Designing a minibinder against a bacterial HD domain

A phenylalanine stands on a helix in the middle of this site, on the surface of a bacterial HD domain-containing protein. Small and hydrophobic side chains surround it, with charged ones farther out. An 83-residue minibinder meets this surface with its strands and loops. Each candidate is made from the incumbent, the best design so far, and compared with it. Every structure, and every gain, loss or tie, is a computed estimate rather than a measurement.

Target sequence: MNIITDAMDFATQAHRGQKRKYTGEPYIVHPFAVAGLVRSVVEAEEAIAAAFLHDTVEDCGVPFIVLADRFGRFVADLVEMLTDPSRPEDGNRAMRKRIDLGHTTQACPVAKTIKLADLIDNTKSIVAFDPKFAAVYLEEKRRLLEVLREGDAGLWAIAKELAA

Starting binder: MSLIEKAIAEYEEKYGKVEVLDIKIIYEDEELGRKLVVVKVRDEKGNIYRLASLQDKILGHLTYTFILDDEKKELVDVIYKKE

In silico complex, binder last:
């Protein structure tokens, strides 16, 4: 089986019944959008598979070993680089975002490209979401962009424009 | 033109005419400008494909159509279109 087809079907099943908190859309719409953006700039099948799978650990409780056994070590490593490590007990929002930023800083260029696609898809509703929190949210995204420069330059430019 | 019609037209432009066997609308939200549909088609040789198409209007009306051969379990192509 092609790993992209398998990853797409796996993510669809893992996110079954889940909805995005702020939009109400089925969660699977987000992995599709991220995978499409990644495919536009990357040919490597593992990168596209990881884009489909990038939230399955965080949001569905899929263990990394399951991803490694099914999709291989590189896909699982990419998803690990894309999975925020902080926990609620690590501190307030600012502290958790700092921990997560450090983790993303260490990611490989391919993972950073996927993270850029993720950022692009997540940013589009910021103004509509809550104007009072938009400034704080956009500032967090601007800081994230500074550690993602090793990712795809085209996606980086798009993400920077959206965070301006 | 609907996302369903666009997905079929994009496939036909590149690969030839198809018969539509089934249509599933996974998601459609006019407020967010997002749609995800799956169209099952059959080509003139009898091959059956799924066209999984996502439209995202916020990023300049990007459309991604994944072309899947479920019998061979292959991703045939991904077609991108910006409007």
């Amino acid at each position: 089986m092609n790993i992209i087809t398998d990853a797409m079907d796996f993510a669809t099943q893992a996110h079954r019944g889940q909805k995005r908190k702020y939009t109400g859309e089925p969660y699977i719409v987000h992995p599709f959008a991220v995978a499409g953006l990644v495919r536009s700039v990357v040919e490597a099948e593992e990168a596209i598979a990881a884009a489909f799978l990038h939230d399955t650990v965080e949001d569905c409780g899929v263990p990394f070993i399951v991803l490694a056994d099914r999709f291989g070590r590189f896909v699982a490593d990419l998803v690990e680089m894309l999975t925020d490590p902080s926990r609620p007990e690590d501190g307030n929002r600012a502290m958790r975002k700092r921990i997560d930023l450090g983790h993303t800083t260490q990611a490989c260029p391919v993972a950073k490209t996927i993270k850029l696609a993720d950022l692009i898809d997540n940013t589009k509703s910021i103004v509509a979401f809550d104007p009072k929190f938009a400034a704080v949210y956009l500032e967090e995204k601007r800081r994230l962009l500074e550690v993602l420069r090793e990712g795809d330059a085209g996606l980086w430019a798009i993400a920077k424009e959206l965070a301006a | 033109m609907s996302l369903i019609e666009k997905a079929i037209a994009e496939y036909e432009e590149k690969y030839g005419k198809v018969e539509v066997l089934d249509i599933k609308i996974i998601y459609e939200d006019e407020e967010l400008g997002r749609k995800l549909v799956v169209v099952k088609v059959r080509d003139e040789k009898g091959n059956i494909y799924r066209l999984a198409s996502l439209q995202d209007k916020i990023l300049g009306h990007l459309t991604y159509t994944f072309i899947l051969d479920d019998e061979k379990k292959e991703l045939v192509d991904v077609i991108y279109k910006k409007e």

What happens with tyrosine in place of the binder's His61 and phenylalanine in place of its Tyr80? The candidate is predicted to bind more tightly and becomes the incumbent. Position 61 makes no steady contact either way, and Phe80 rests on the target's Ser40 as tyrosine did. The binder's Leu32 and Lys57 gain backbone hydrogen bonds to the target's Lys124, which may help, but neither mutation can be credited alone.

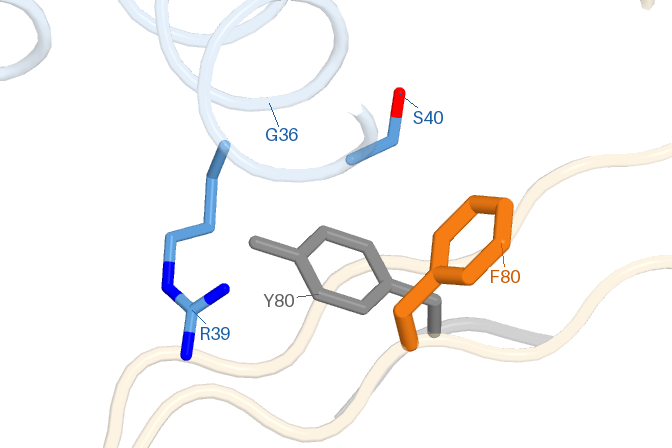
Phenylalanine in place of Tyr80 near the target's Gly36, Arg39 and Ser40, with the old side chain gray, the new one orange and target residues blue. Only one of the repeated predictions is pictured each time, with dashes for its possible hydrogen bonds; the discussion ignores those that don't recur across predictions.

How does methionine fare in place of the binder's Ile26? It is predicted to bind more weakly, so isoleucine stays. Isoleucine only grazes the target's Pro26, and methionine makes no steady contact. That small difference explains little; the branched isoleucine may simply suit a strand better.

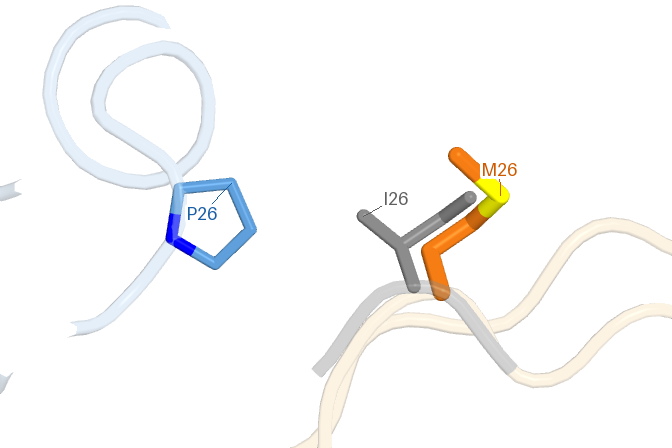
Methionine in place of Ile26, beside the target's Pro26.

What about glutamine in place of the binder's Leu32? Tighter binding is predicted, making this the incumbent. Glutamine keeps the backbone hydrogen bond to the target's Lys124 and the contact with Phe129, while giving up leucine's packing against Thr23 and Lys124. The contacts do not explain the gain, though a polar side chain may suit this loop at the rim.

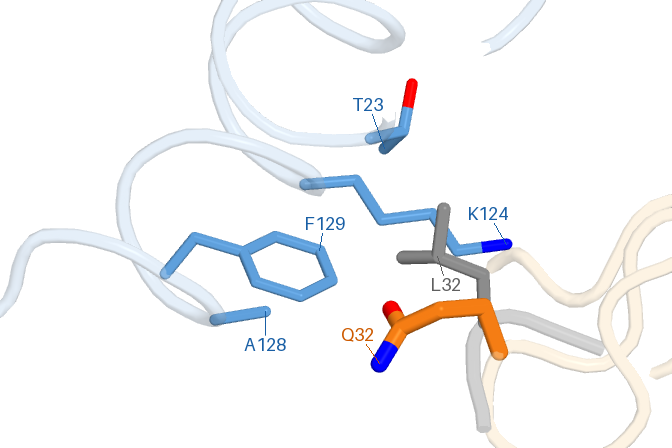
Glutamine in place of Leu32, with the target's Thr23, Lys124, Ala128 and Phe129.

What follows from methionine in place of the binder's Leu54 and serine in place of its Leu75? The pair is predicted to bind more weakly and is dropped. Methionine reaches beyond the target's Ala33 to Val29 and Phe32, while serine trades packing on the target's Asn2 for a backbone hydrogen bond. Extra contacts do not guarantee improvement, and either mutation could be responsible.

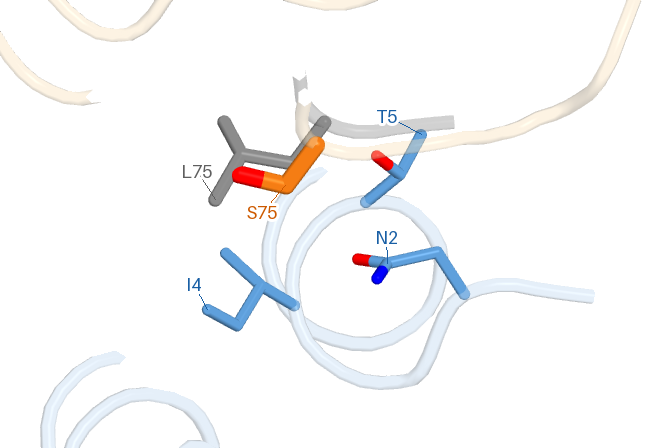
Serine in place of Leu75, near the target's Asn2, Ile4 and Thr5.

What does lysine do in place of the binder's Glu13? The prediction is weaker binding, and glutamate remains. Neither residue steadily touches the target from this helix, so contacts offer no explanation. Reversing the charge might disturb the binder's own electrostatics.

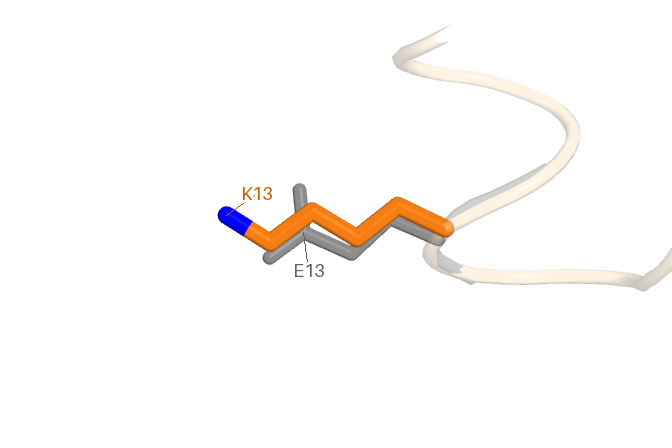
Lysine in place of Glu13, with no target residue close enough to draw.

Suppose the binder has lysine in place of Leu68? It is predicted to bind far more weakly, and the incumbent stands. Leucine on the fourth strand lies against the target's Met8, whereas lysine finds no steady partner and the binder shifts position. A charged tip is probably a poor match for this hydrophobic spot.

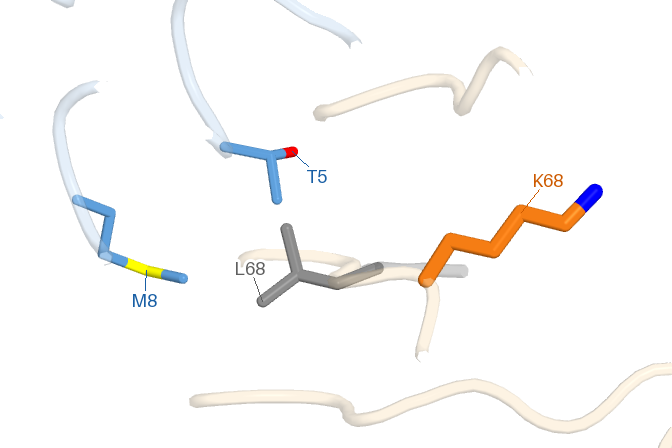
Lysine in place of Leu68, with the target's Thr5 and Met8.

What comes of glycine in place of the binder's Glu71? Predicted binding is about the same, and the mutation is not kept. Neither version of this loop residue steadily contacts the target, so there is apparently little to lose.

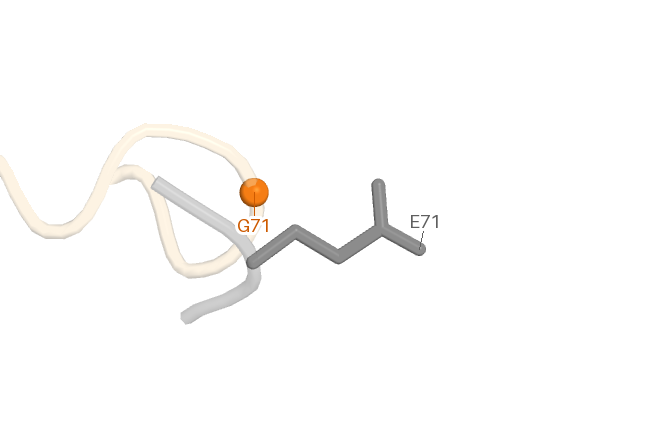
Glycine in place of Glu71, with no target residue near enough to show.

How does the binder respond to valine in place of its Leu36? This candidate is predicted to bind more weakly and is set aside. Both side chains reach from the second strand to the target's Val29 and Phe32. Valine is a carbon shorter and may fill the space less snugly.

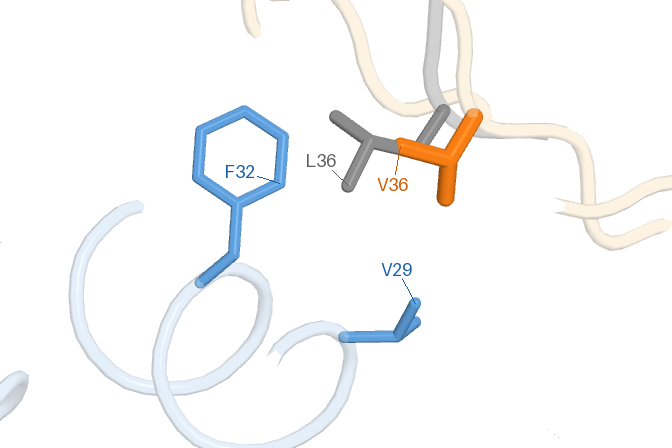
Valine in place of Leu36, against the target's Val29 and Phe32.

What if the binder carries alanine in place of Leu54 and arginine in place of Tyr64? Far weaker binding is predicted, so neither is kept. Alanine loses leucine's contact with the target's Ala33. Arginine touches the target's Ala33 and Gly36 but leaves Leu37, and the salt bridge from the binder's Asp56 to the target's Lys124 disappears. Lost hydrophobic cover and a charge on a nonpolar surface could both contribute.

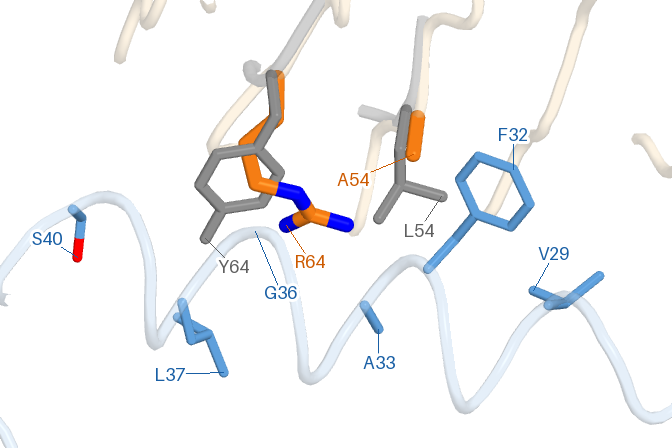
Alanine in place of Leu54 and arginine in place of Tyr64, with the target's Phe32, Ala33, Gly36 and Leu37.

What is the effect of tryptophan in place of the binder's Arg34? The candidate is predicted to bind far more weakly, and arginine stays. Despite the like charge of the target's Arg20 nearby, arginine forms salt bridges with Glu25 and Asp121. Tryptophan merely leans on the target's Lys124, which seems poor compensation for losing that charge pairing.

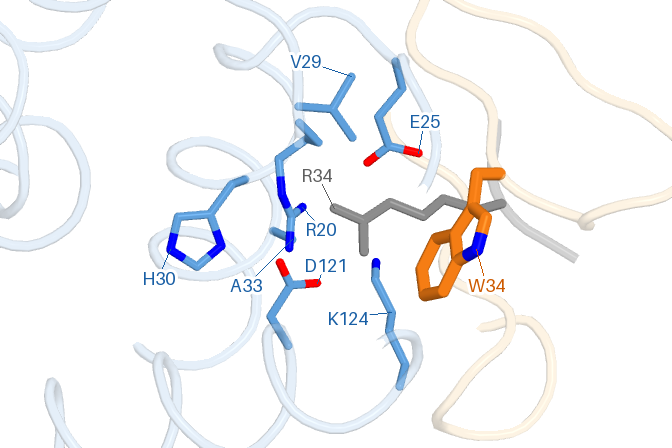
Tryptophan in place of Arg34, among the target's Arg20, Glu25, Asp121 and Lys124.

Where does leucine in place of the binder's Tyr64 lead? It leads to far weaker predicted binding and is discarded. Tyrosine covers the target's Gly36 and Leu37, while leucine touches only Gly36. Arginine also missed Leu37, suggesting that in this pose a broad ring suits the flat patch that glycine leaves on the helix.

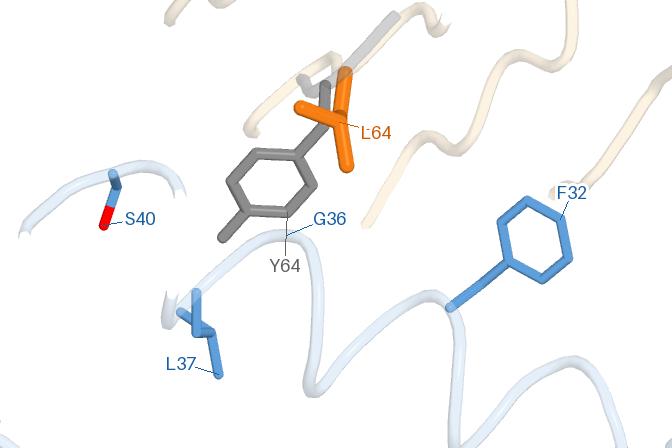
Leucine in place of Tyr64, near the target's Gly36 and Leu37.

And histidine in place of the binder's Ile58? The design is predicted to bind far more weakly, leaving the incumbent unchanged. Isoleucine reaches from its loop to the target's Leu37 and Ile120, whereas histidine rests on Lys124. The neighboring binder residue, Leu59, also loses the target's Ile158 and Glu161. The polar ring probably fits this greasy corner poorly.

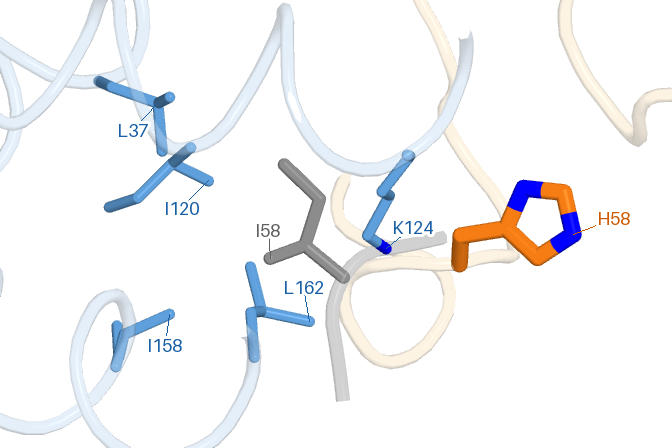
Histidine in place of Ile58, with the target's Leu37, Ile120 and Lys124.

What results from phenylalanine in place of the binder's Thr65? This candidate is predicted to bind far more tightly and takes over as incumbent. Threonine had no steady contact, but the ring nestles among the target's Met8, Phe32, Ala35 and Phe52. The pose shifts, and the binder's Ile58 moves from the target's Leu37 to Lys124. Burying a ring in this hydrophobic pocket probably drives the gain.

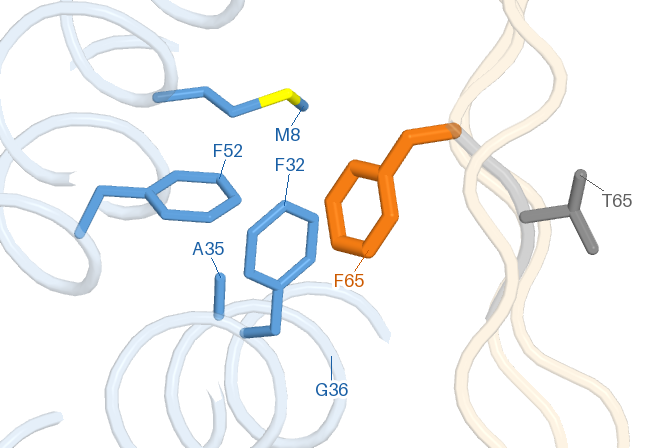
Phenylalanine in place of Thr65, with the old binder laid onto the new pose and the target's Met8, Phe32, Ala35 and Phe52 drawn.

How does glutamate do in place of the binder's Ile67? Binding is predicted to be far weaker, so isoleucine is retained. It lies against the target's Thr5 and Met8, while glutamate offers only a backbone hydrogen bond to Thr5. The pose moves, separating the binder's Phe65 from the target's Met8 and its Arg50 from the target's Asp9. Again, charge seems unwelcome beside Met8.

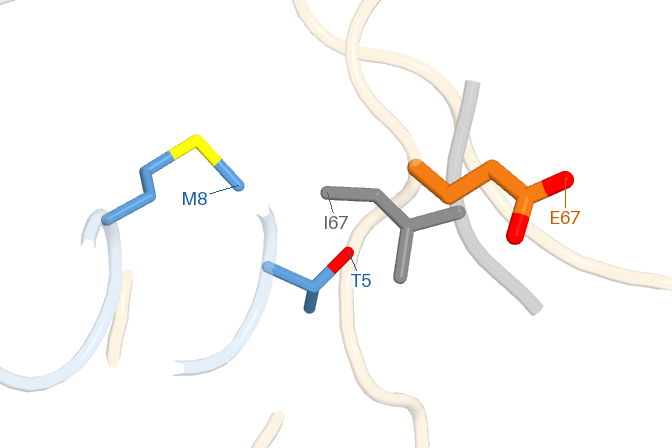
Glutamate in place of Ile67, by the target's Thr5 and Met8.

What about phenylalanine in place of the binder's Tyr61 together with valine in place of its Thr63? The pair is predicted to bind about as tightly and is not adopted. Phe61 keeps the target's Leu37 and adds Ala33, while Val63 sits on Gly36 as threonine did. Each mutation removes a hydroxyl but preserves the general shape, which may explain the tie.

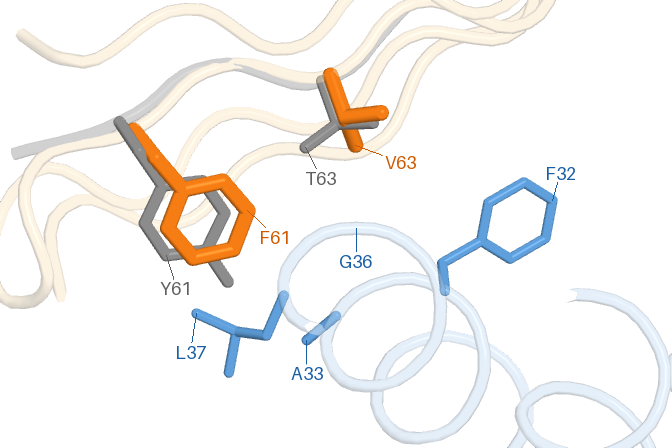
Phenylalanine in place of Tyr61 and valine in place of Thr63, with the target's Ala33, Gly36 and Leu37.

What happens with leucine in place of the binder's Phe65? It is predicted to bind far more weakly, so phenylalanine stays. Like threonine, leucine makes no steady target contact, and earlier contacts return, including the binder's Ile58 on the target's Leu37. Hydrophobicity alone seems insufficient; the pocket apparently needs the ring's size and shape.

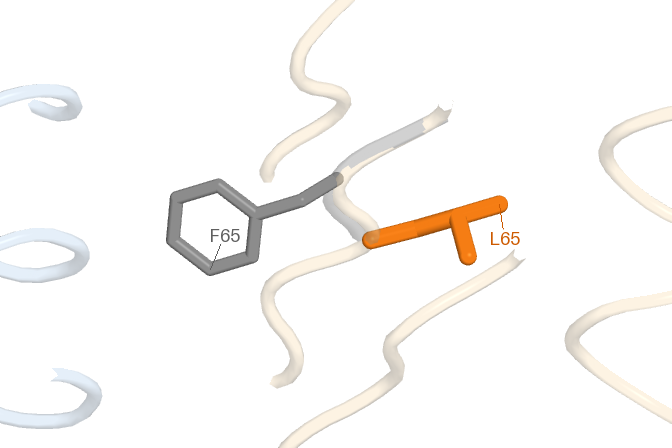
Leucine in place of Phe65, with the old binder laid onto the new pose and no target residue close enough to draw.

The best design carries Gln32, Tyr61, Phe65 and Phe80. It is predicted to bind far more tightly than the start, with a confidently modelled interface.

Final binder: MSLIEKAIAEYEEKYGKVEVLDIKIIYEDEEQGRKLVVVKVRDEKGNIYRLASLQDKILGYLTYFFILDDEKKELVDVIFKKE

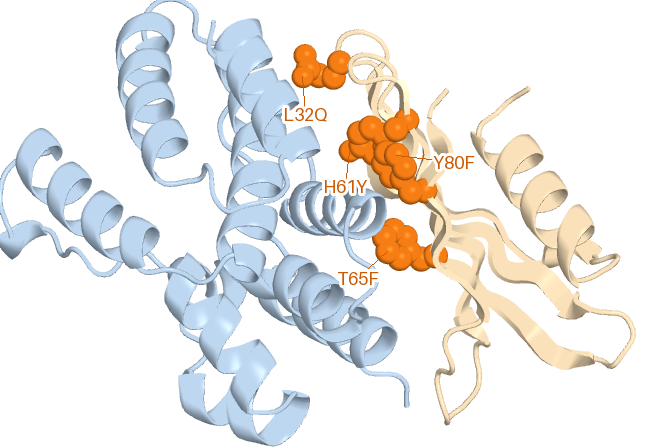
The whole final complex, with the target pale blue, the binder pale orange and the side chains that differ from the start as orange spheres.

The predictions favor a hydrophobic center with matched charges around it. At binder position 65, they favor an aromatic ring for the pocket formed by the target's Met8, Phe32, Ala35 and Phe52. The binder's Ile67 covers the target's Met8, and its Leu36 covers Val29 and Phe32, while its Leu54, Tyr61, Thr63 and Phe80 extend along the same target helix. Toward the edges, the binder's Arg34 pairs with the target's Glu25 and Asp121, Arg50 and Lys73 with the target's Asp9, and Asp56 with the target's Lys124. Glutamine is preferred to leucine at binder position 32.

The predictions disfavor charges beside the target's Met8, smaller side chains at binder positions 36 and 65, and trading the salt bridges of Arg34 for bulk. The preferences for the binder's Ile58, Tyr64 and Leu68 come from the earlier pose and may not carry over, since the latter two lack steady target contacts in the final model.